# Mutating a nanobody against a bacterial glutathione S-transferase domain protein

Target, a bacterial glutathione S-transferase domain protein: MIILHIAKRKDWEDGLEKGEYSPRSLSFEGFIHCSTAEQIINIANANFKNEKGLVLLCIDSSKVKAEIHFEKGGREYYPHIYGPLNLDAVVKTCEFEPGLDGNFSLPAGVEELVRLFK

Starting nanobody, numbered sequentially along the chain: QVQLVESGGGSVQAGGSLRLSCAASGYTLSTANIGWFRQAPGKEREGVAALDAEGGRAYYADSVKGRFTVSLDNAKNTVYLQMNSLKPEDTALYYCAAINRRGGYLTAEGRWDYWGQGTQVTVSA

Predicted complex (target, then binder):
Amino acid sequence: MIILHIAKRKDWEDGLEKGEYSPRSLSFEGFIHCSTAEQIINIANANFKNEKGLVLLCIDSSKVKAEIHFEKGGREYYPHIYGPLNLDAVVKTCEFEPGLDGNFSLPAGVEELVRLFK
Amino acid sequence: QVQLVESGGGSVQAGGSLRLSCAASGYTLSTANIGWFRQAPGKEREGVAALDAEGGRAYYADSVKGRFTVSLDNAKNTVYLQMNSLKPEDTALYYCAAINRRGGYLTAEGRWDYWGQGTQVTVSA
Repeated sequence: MIILHIAKRKDWEDGLEKGEYSPRSLSFEGFIHCSTAEQIINIANANFKNEKGLVLLCIDSSKVKAEIHFEKGGREYYPHIYGPLNLDAVVKTCEFEPGLDGNFSLPAGVEELVRLFK
Repeated sequence: QVQLVESGGGSVQAGGSLRLSCAASGYTLSTANIGWFRQAPGKEREGVAALDAEGGRAYYADSVKGRFTVSLDNAKNTVYLQMNSLKPEDTALYYCAAINRRGGYLTAEGRWDYWGQGTQVTVSA
């Protein structure tokens, strides 16, 4: 299935140079925060409102080498990647910029991608 | 009108204990993400502990795991950091911070909306 991750562009670009993606949540919390397509916009609007310089990573969960656990974050369960993200698991990246109101919308092509990988 | 006020800092010898408090006014901690941070002279501020209060999960930096415990008193709207087996390297200015996030995002480098002024902890050999 496709799971989604909001990355800072600088962190994603650093991962491309190093050959694996390791955001700060991995060192601090022990995992990479991910969301389903149904969850990602609520997460973006709540946690990243008005934030620029983001990239949405579309991840094929079947290709992720690290363990994935669906765990409670607040009231819902979210996919968490417990280790560095291998780059070949990322099947699409999208510019992820807030609109004029500071809120986000799902980039073009992501819904179709999610359906194809069901 | 949101205010976070830390207290409970002080000087202690290595091996000792302190309990820091962070009392909130104008902001409900029981549905918030709450973090404890510290900054030693000449170093970057670092996350020490964090609590997803609504989700019931706590995180601790490796350097304090097993020694520090975060807890919340809903009735007093106060978060605590119990610090046991203190070491000289724990010497720092300690801050609490809060934000209302979704999904249990507790990253130390992320945005935190409210910060206290800090309380000093000094651990002597």

Structures and outcomes alike were computed, not measured, with the effect of each mutation inferred from the predicted interface.

## Design 1

In silico, Arg102→Phe/Thr107→Leu/Glu109→Tyr sharply lowered affinity relative to the starting nanobody, which remained the template (the best design so far). In CDR3, Arg102 had lain against target Ile43 and Ala46, Thr107 had grazed target Phe28, and Glu109 had formed a salt bridge with target Arg24. The variant could not be placed reliably, so the effects of swapping each polar side chain for a more hydrophobic one stayed unclear.

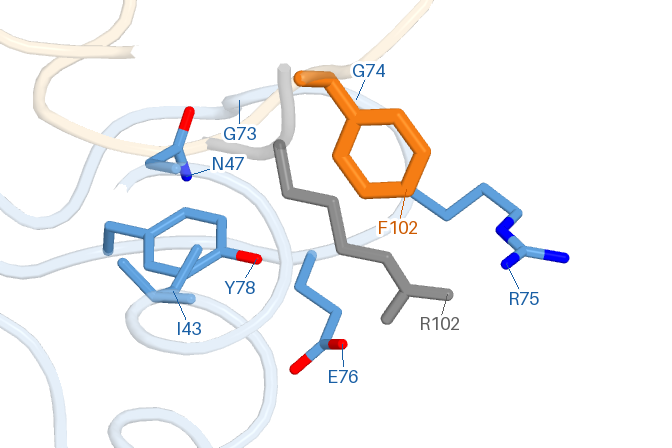
Arg102→Phe near target Ile43, Asn47 and Tyr78, with the old side chain gray, the new one orange and target residues blue. Each close-up shows one of several predicted models, with close polar atoms joined by dashes; the discussion ignores those that don't recur across predictions.

## Design 2

Introduced into the template, Gly55→Ala/Tyr59→Trp/Tyr105→Arg was a major setback for predicted binding. In CDR2, Gly55 had brushed target Gly74, and Tyr59 had rested on target Phe28 and Glu29. Tyr105 in CDR3 had nestled among target His33, Ile43, Asn47 and Phe48. No dependable binding mode emerged, perhaps partly because a charged arginine suited that largely nonpolar site poorly.

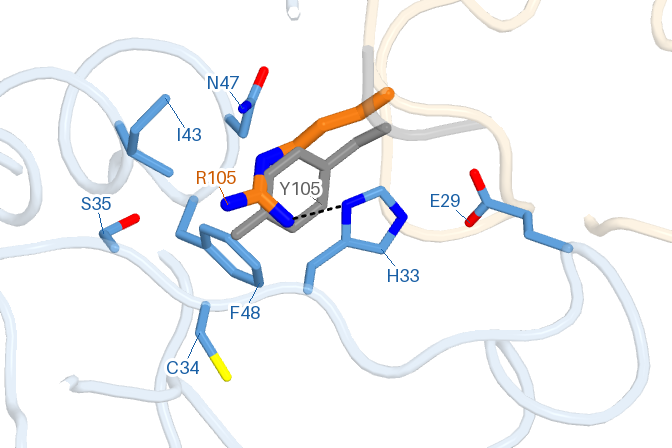
Tyr105→Arg among target His33, Ile43, Asn47 and Phe48.

## Design 3

The Arg102→Lys/Gly110→Ser variant looked like a far better binder in the model and became the template. The nanobody shifted on the target, and Lys102 kept none of the arginine's contacts. Where glycine had made no lasting contact, Ser110 touched target Phe48 and hydrogen-bonded to target Glu51, both in a loop. Binder Tyr105 and Lys65 gained hydrogen bonds to the target backbone, while binder Glu109 stopped packing against target Arg24. The new hydroxyl plausibly helped, though neither mutation was tested alone.

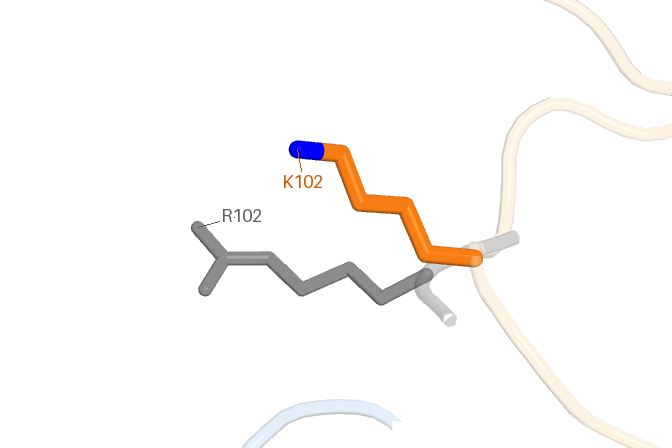
Arg102→Lys with the old binder laid onto the new pose, and no target residue close enough to draw.

## Design 4

In terms of predicted binding, Tyr59→Ile/Gly104→Tyr/Tyr105→Leu made the nanobody far inferior to the template. Tyr59 had covered target Phe28 and Glu29, Gly104 had skimmed target His33, and Tyr105 had hydrogen-bonded to that histidine's backbone. The variant had no convincing placement. Isoleucine and leucine lack tyrosine's flat ring and hydroxyl, and a ring at 104 may have crowded the loop.

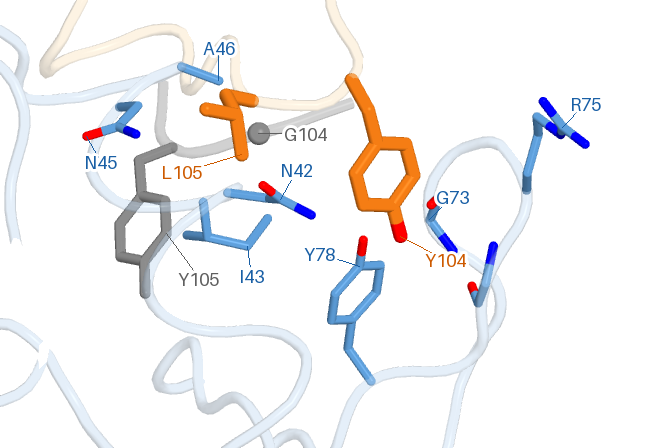
Tyr105→Leu/Gly104→Tyr, laid onto the template's pose, near target Ile43, Ala46 and Tyr78.

## Design 5

As a result of Gly56→Arg/Thr107→Asn/Ser110→Gly, predicted affinity fell steeply. Position 56 in CDR2 stayed clear of the target. Thr107 had sat against target Arg24 and Phe28, whereas Asn107 only grazed target Glu29 and Phe48. Gly110 gave up the serine's contacts with target Phe48 and Glu51. Two CDR3 footholds thus loosened together, probably outweighing a new hydrogen bond from binder Glu54 to target Gly74.

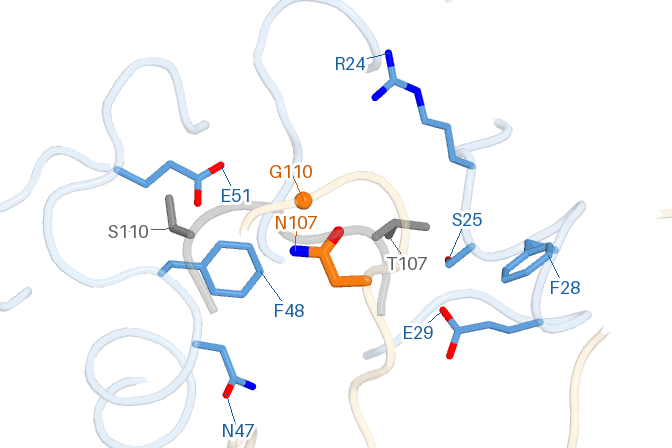
Thr107→Asn/Ser110→Gly near target Arg24, Phe28, Phe48 and Glu51.

## Design 6

In silico, Arg101→Ser/Tyr105→Trp/Leu106→Ile greatly weakened binding. Arg101 had hydrogen-bonded to the backbone of target Ala46, and Leu106 had leaned on target Phe28 and Glu29. The model found no reliable arrangement for the variant. Serine may have been too short to reach, or tryptophan too large for the Tyr105 site.

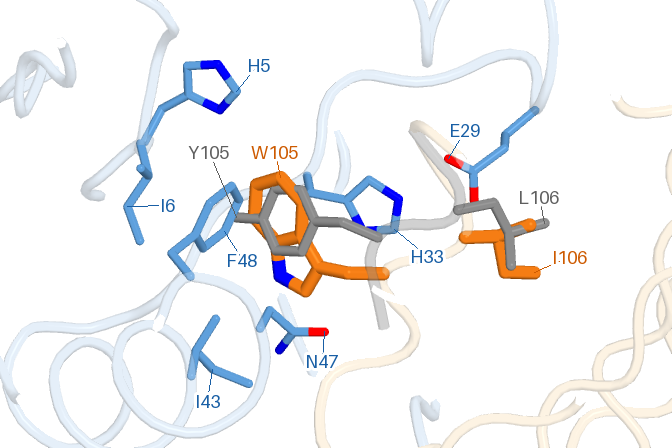
Tyr105→Trp/Leu106→Ile near target Glu29, His33, Ile43 and Phe48.

## Design 7

Introduced alone, Asn100→Gly was a severe setback for predicted binding and left the nanobody's placement uncertain. Asn100 had made no persistent contact with the target, so contacts did not explain the loss. A flexible glycine may have unsettled the shape of CDR3.

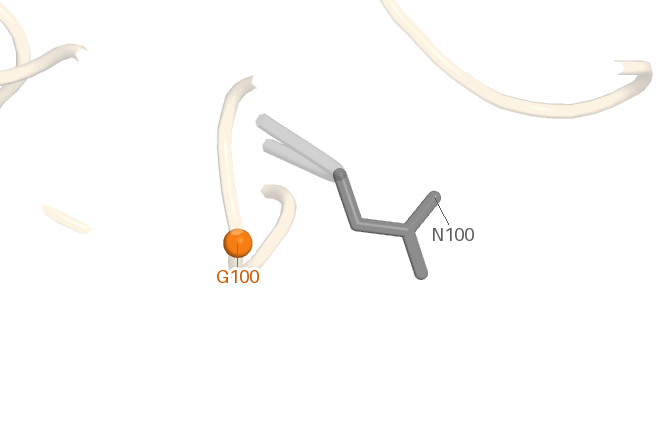
Asn100→Gly, laid onto the template's pose, with no target residue close enough to draw.

## Design 8

The Ser110→Pro variant looked like a much worse binder in the model, with no trustworthy binding mode. Proline could not supply the serine's hydrogen bond to target Glu51, and its ring restricts the backbone. Either could have disturbed the fit beside target Phe48.

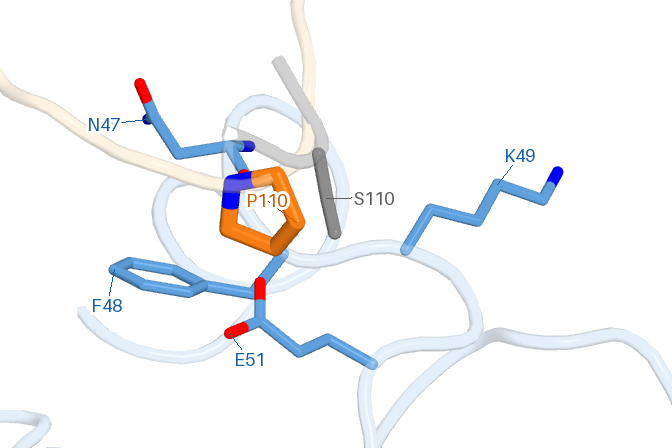
Ser110→Pro, laid onto the template's pose, near target Asn47, Phe48, Lys49 and Glu51.

## Design 9

In terms of predicted binding, Ile99→Ser made the nanobody superior to the template, which it replaced. Neither side chain steadily touched the target, but binder Arg101 gained packing against target Ala46. The benefit was presumably indirect, with a smaller residue near the base of CDR3 letting the loop settle differently.

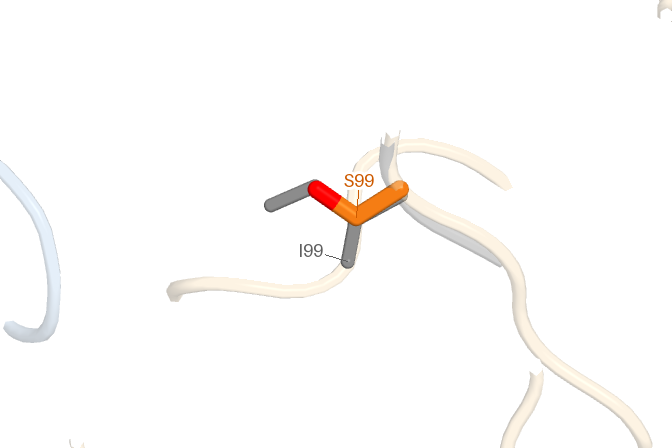
Ile99→Ser, with no target residue close enough to draw.

## Design 10

As a result of Gly104→Leu, predicted affinity dropped sharply. Gly104 had hydrogen-bonded through its backbone to target His33. Leucine instead packed against target His33 and Gly73, while its binder neighbor Tyr105 lost its hydrogen bonds to the backbone of target Ile6 and His33. The added bulk apparently won contacts at the expense of a more valuable one next door.

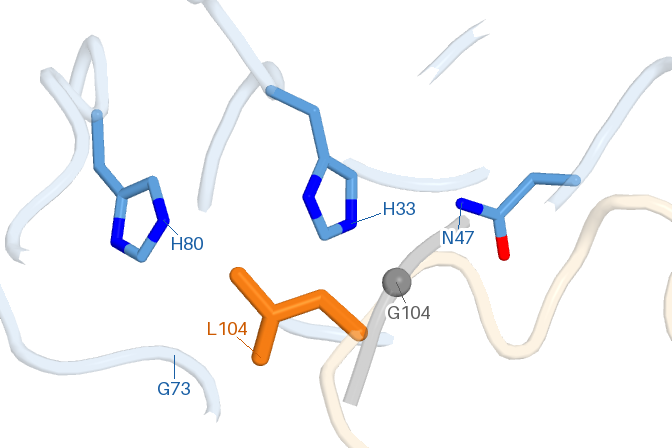
Gly104→Leu near target His33, Asn47, Gly73 and His80.

## Design 11

In silico, Ala58→Thr/Arg101→Lys/Ala108→Val raised affinity, and the variant became the template. Position 58 in CDR2 remained out of contact. Lys101 still touched target Ala46 but lacked the arginine's hydrogen bond, and Val108 met target Phe48 as alanine had. The backbone of binder Tyr105 gained hydrogen bonds to target Glu29 and His33, while binder Gly104 lost its bond to the latter. These trades did not single out a cause.

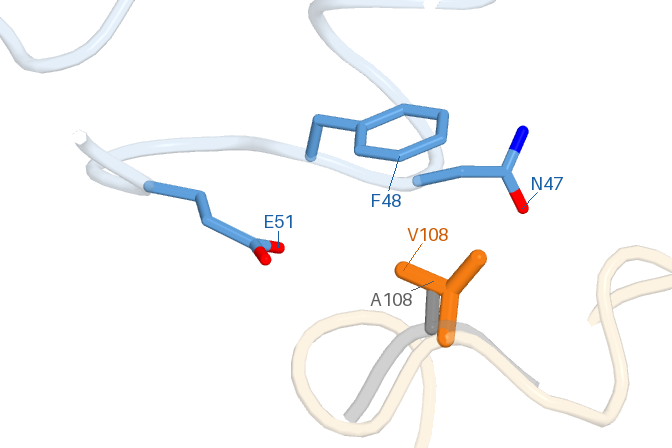
Ala108→Val near target Asn47, Phe48 and Glu51.

## Design 12

Introduced together, Tyr59→Ile/Tyr105→Gln/Val108→Tyr was a heavy setback for predicted binding, and the variant could not be positioned with confidence. The mutations removed the rings that had rested on target Phe28 and among target His33, Ile43 and Phe48. They also put a large ring where compact Val108 had met target Phe48. Lost packing and crowding were both plausible.

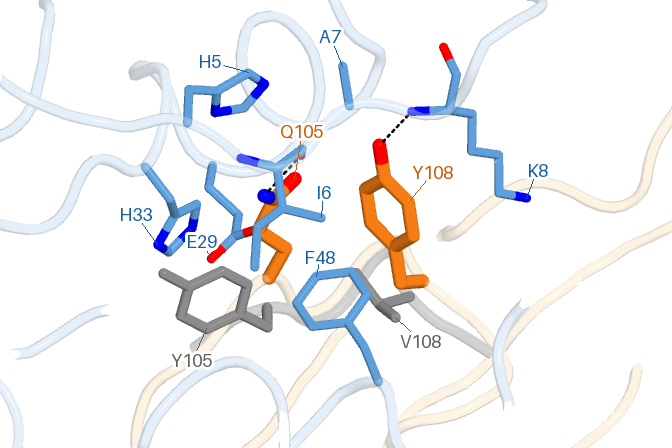
Tyr105→Gln/Val108→Tyr near target Ile6, Glu29, His33 and Phe48.

## Design 13

The Thr107→Ser/Val108→Ile variant looked like a worse binder than the template in the model. Ile108 kept the contact with target Phe48, but Ser107 only brushed target Arg24 and Phe28. Binder Ala50, Tyr59 and Ala61 also lost their packing against that phenylalanine, although binder Asp62 picked up target Ser27. Threonine's methyl group may have helped seat this helical patch.

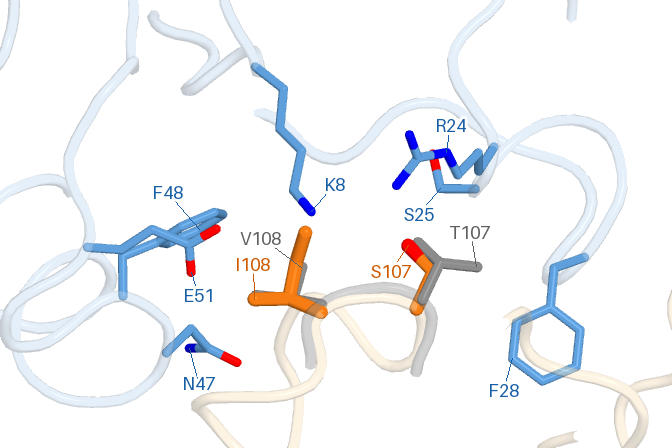
Thr107→Ser/Val108→Ile near target Arg24, Phe28 and Phe48.

## Design 14

In terms of predicted binding, Ala50→Ser/Tyr59→Trp/Ser110→Asp made the nanobody far inferior to the template, and no reliable placement emerged. Ala50 and Tyr59 in CDR2 had both touched target Phe28, which might have disfavored added polarity or bulk. Aspartate at 110 would also have set a negative charge beside target Glu51, where serine had made a hydrogen bond.

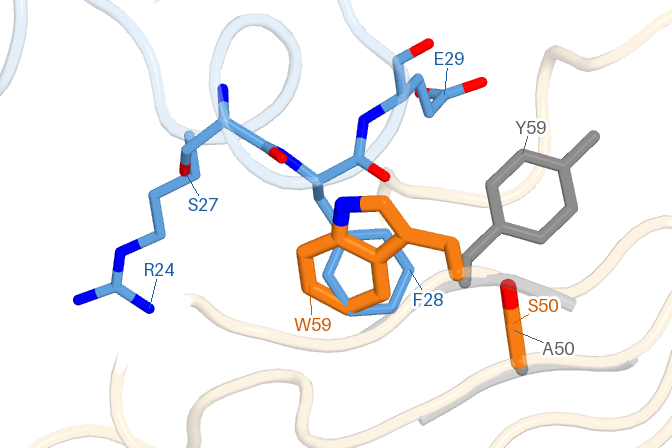
Tyr59→Trp/Ala50→Ser, laid onto the template's pose, near target Arg24, Ser27, Phe28 and Glu29.

## Design 15

As a result of Lys101→Tyr/Thr107→Ser/Val108→Ala, predicted affinity decreased greatly. The original residues had contacted target Ala46, target Arg24 and Phe28, and target Phe48, respectively. With the variant's binding mode unresolved, contacts could not apportion the loss. Alanine had served at 108 in earlier templates, which cast more suspicion on the other two mutations.

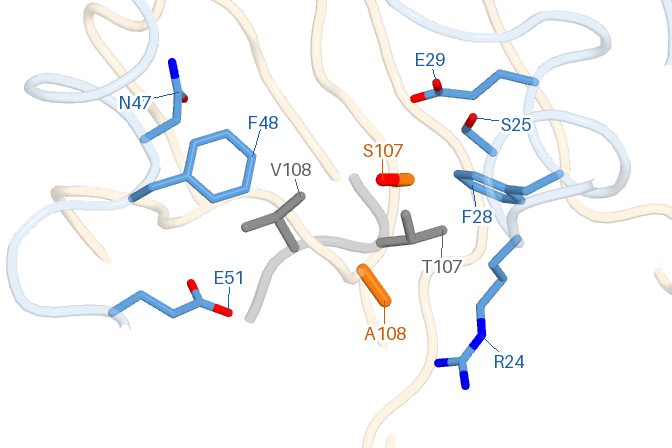
Thr107→Ser/Val108→Ala near target Arg24, Phe28 and Phe48.

## Design 16

In silico, Lys101→Ile/Thr107→Ile/Ser110→Val lowered affinity by a wide margin. The nanobody shifted, with Ile101 and Val110 both landing on target Asn47 and Ile107 losing steady contact. The serine's hydrogen bond to target Glu51 disappeared, as did those from the backbone of binder Tyr105 to target Glu29 and His33. Purely nonpolar side chains seemed a poor match for these partly polar surroundings.

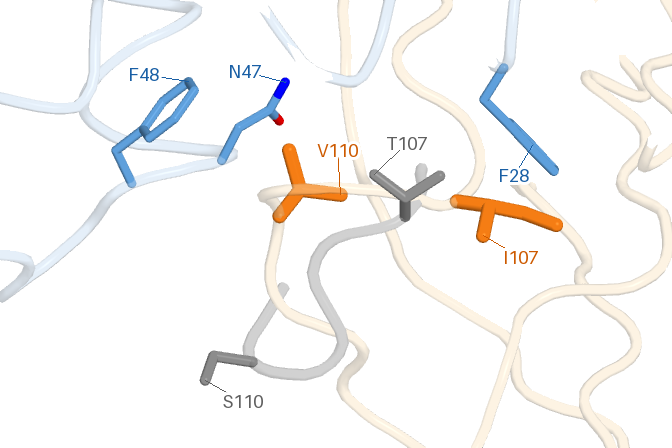
Ser110→Val/Thr107→Ile, with the old binder laid onto the new pose, near target Phe28, Asn47 and Phe48.

## Design 17

Introduced into the template, Val108→Ala/Ser110→Arg/Arg111→Tyr was an improvement for predicted binding and was carried forward. Ala108 still touched target Phe48, and Tyr111 preserved the backbone hydrogen bond and packing with target Asn47. Arg110 reached farther than serine, lying along target Phe48, Asn50 and Glu51 and hydrogen-bonding to the backbone of target Lys49 and Asn50.

A long, positively charged donor plausibly suited this loop, though it was not tested alone. Binder Lys101 and framework Gly47 also gained hydrogen bonds to target Ala46 and Arg24, respectively, while the backbone of binder Tyr105 lost its bonds to target Glu29 and His33.

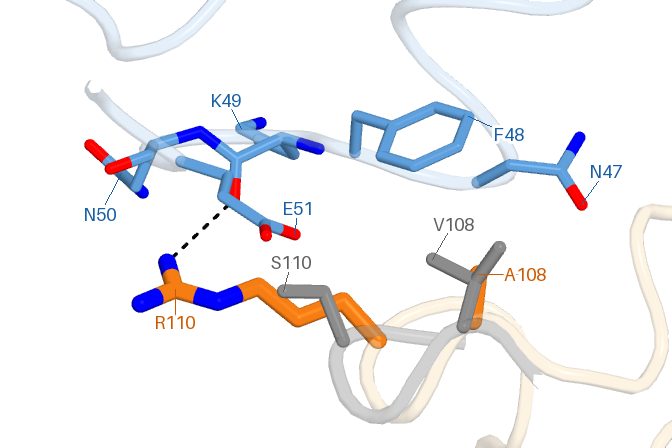
Ser110→Arg/Val108→Ala near target Phe48, Lys49, Asn50 and Glu51.

## Design 18

The Ile34→Val/Lys102→Gly/Tyr111→Arg variant looked like a far worse binder in the model. Position 34 in CDR1 stayed off the target. Gly102 traded the lysine's packing against target Gly73 and Gly74 for a backbone hydrogen bond to target Asn47. Arg111 kept its backbone bond to that asparagine but no longer packed against it, and binder Gly47 lost its bond to target Arg24. Reduced side-chain packing may have contributed to the decline.

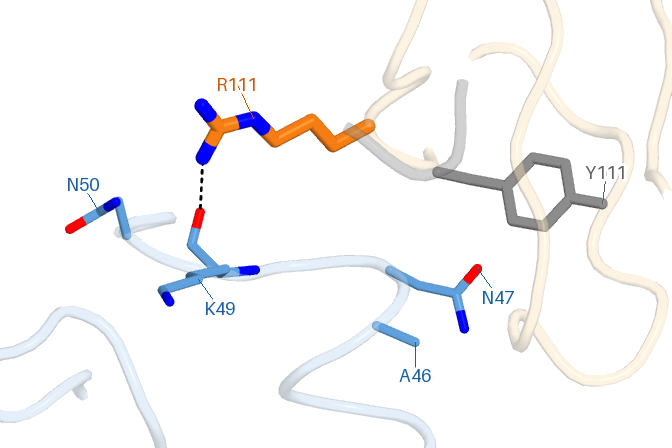
Tyr111→Arg near target Ala46, Asn47, Lys49 and Asn50.

## The resulting nanobody

Design 17 was the best overall, with a confidently modelled interface and far better predicted binding than the starting nanobody. Its net mutations were Ala58→Thr/Ile99→Ser/Arg101→Lys/Arg102→Lys/Gly110→Arg/Arg111→Tyr.

Final sequence: QVQLVESGGGSVQAGGSLRLSCAASGYTLSTANIGWFRQAPGKEREGVAALDAEGGRTYYADSVKGRFTVSLDNAKNTVYLQMNSLKPEDTALYYCAASNKKGGYLTAERYWDYWGQGTQVTVSA

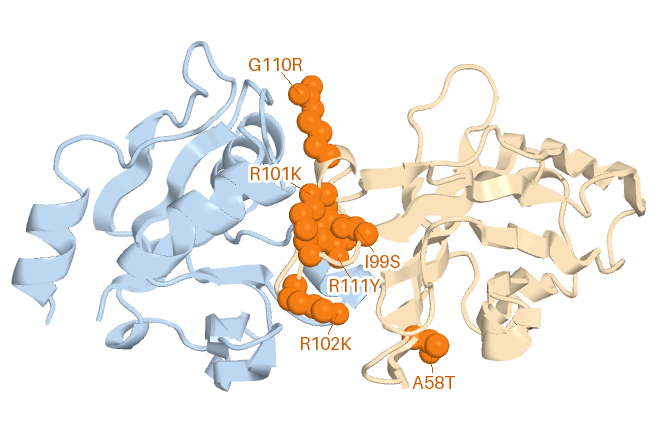
The whole final complex, with the target pale blue, the binder pale orange and side chains that differ from the start as orange spheres.

## What the predictions favored

CDR3 carried most of the interface. The predictions favored tyrosine at binder position 105, packed among target Ile6, His33, Ile43, Asn47 and Phe48, with glycine beside it at 104. Around target Phe28 and Glu29, they favored keeping binder Ala50, Tyr59, Leu106 and Thr107. Every design that replaced one of these four or Tyr105 fared worse, although each carried several mutations.

Along target residues 46 to 51, the favored binder side chains were lysine or arginine at 101, compact alanine or valine at 108, and a hydrogen-bond donor at 110, serine or arginine. The best design also had Tyr111 against target Asn47, Lys102 against target Gly73 and Gly74, and a salt bridge from framework Glu44 to target Lys10.

Binder residues without steady target contacts mattered too, with serine preferred at 99 and asparagine at 100. The clearest things to avoid, each tested alone, were glycine at 100, leucine at 104 and proline at 110.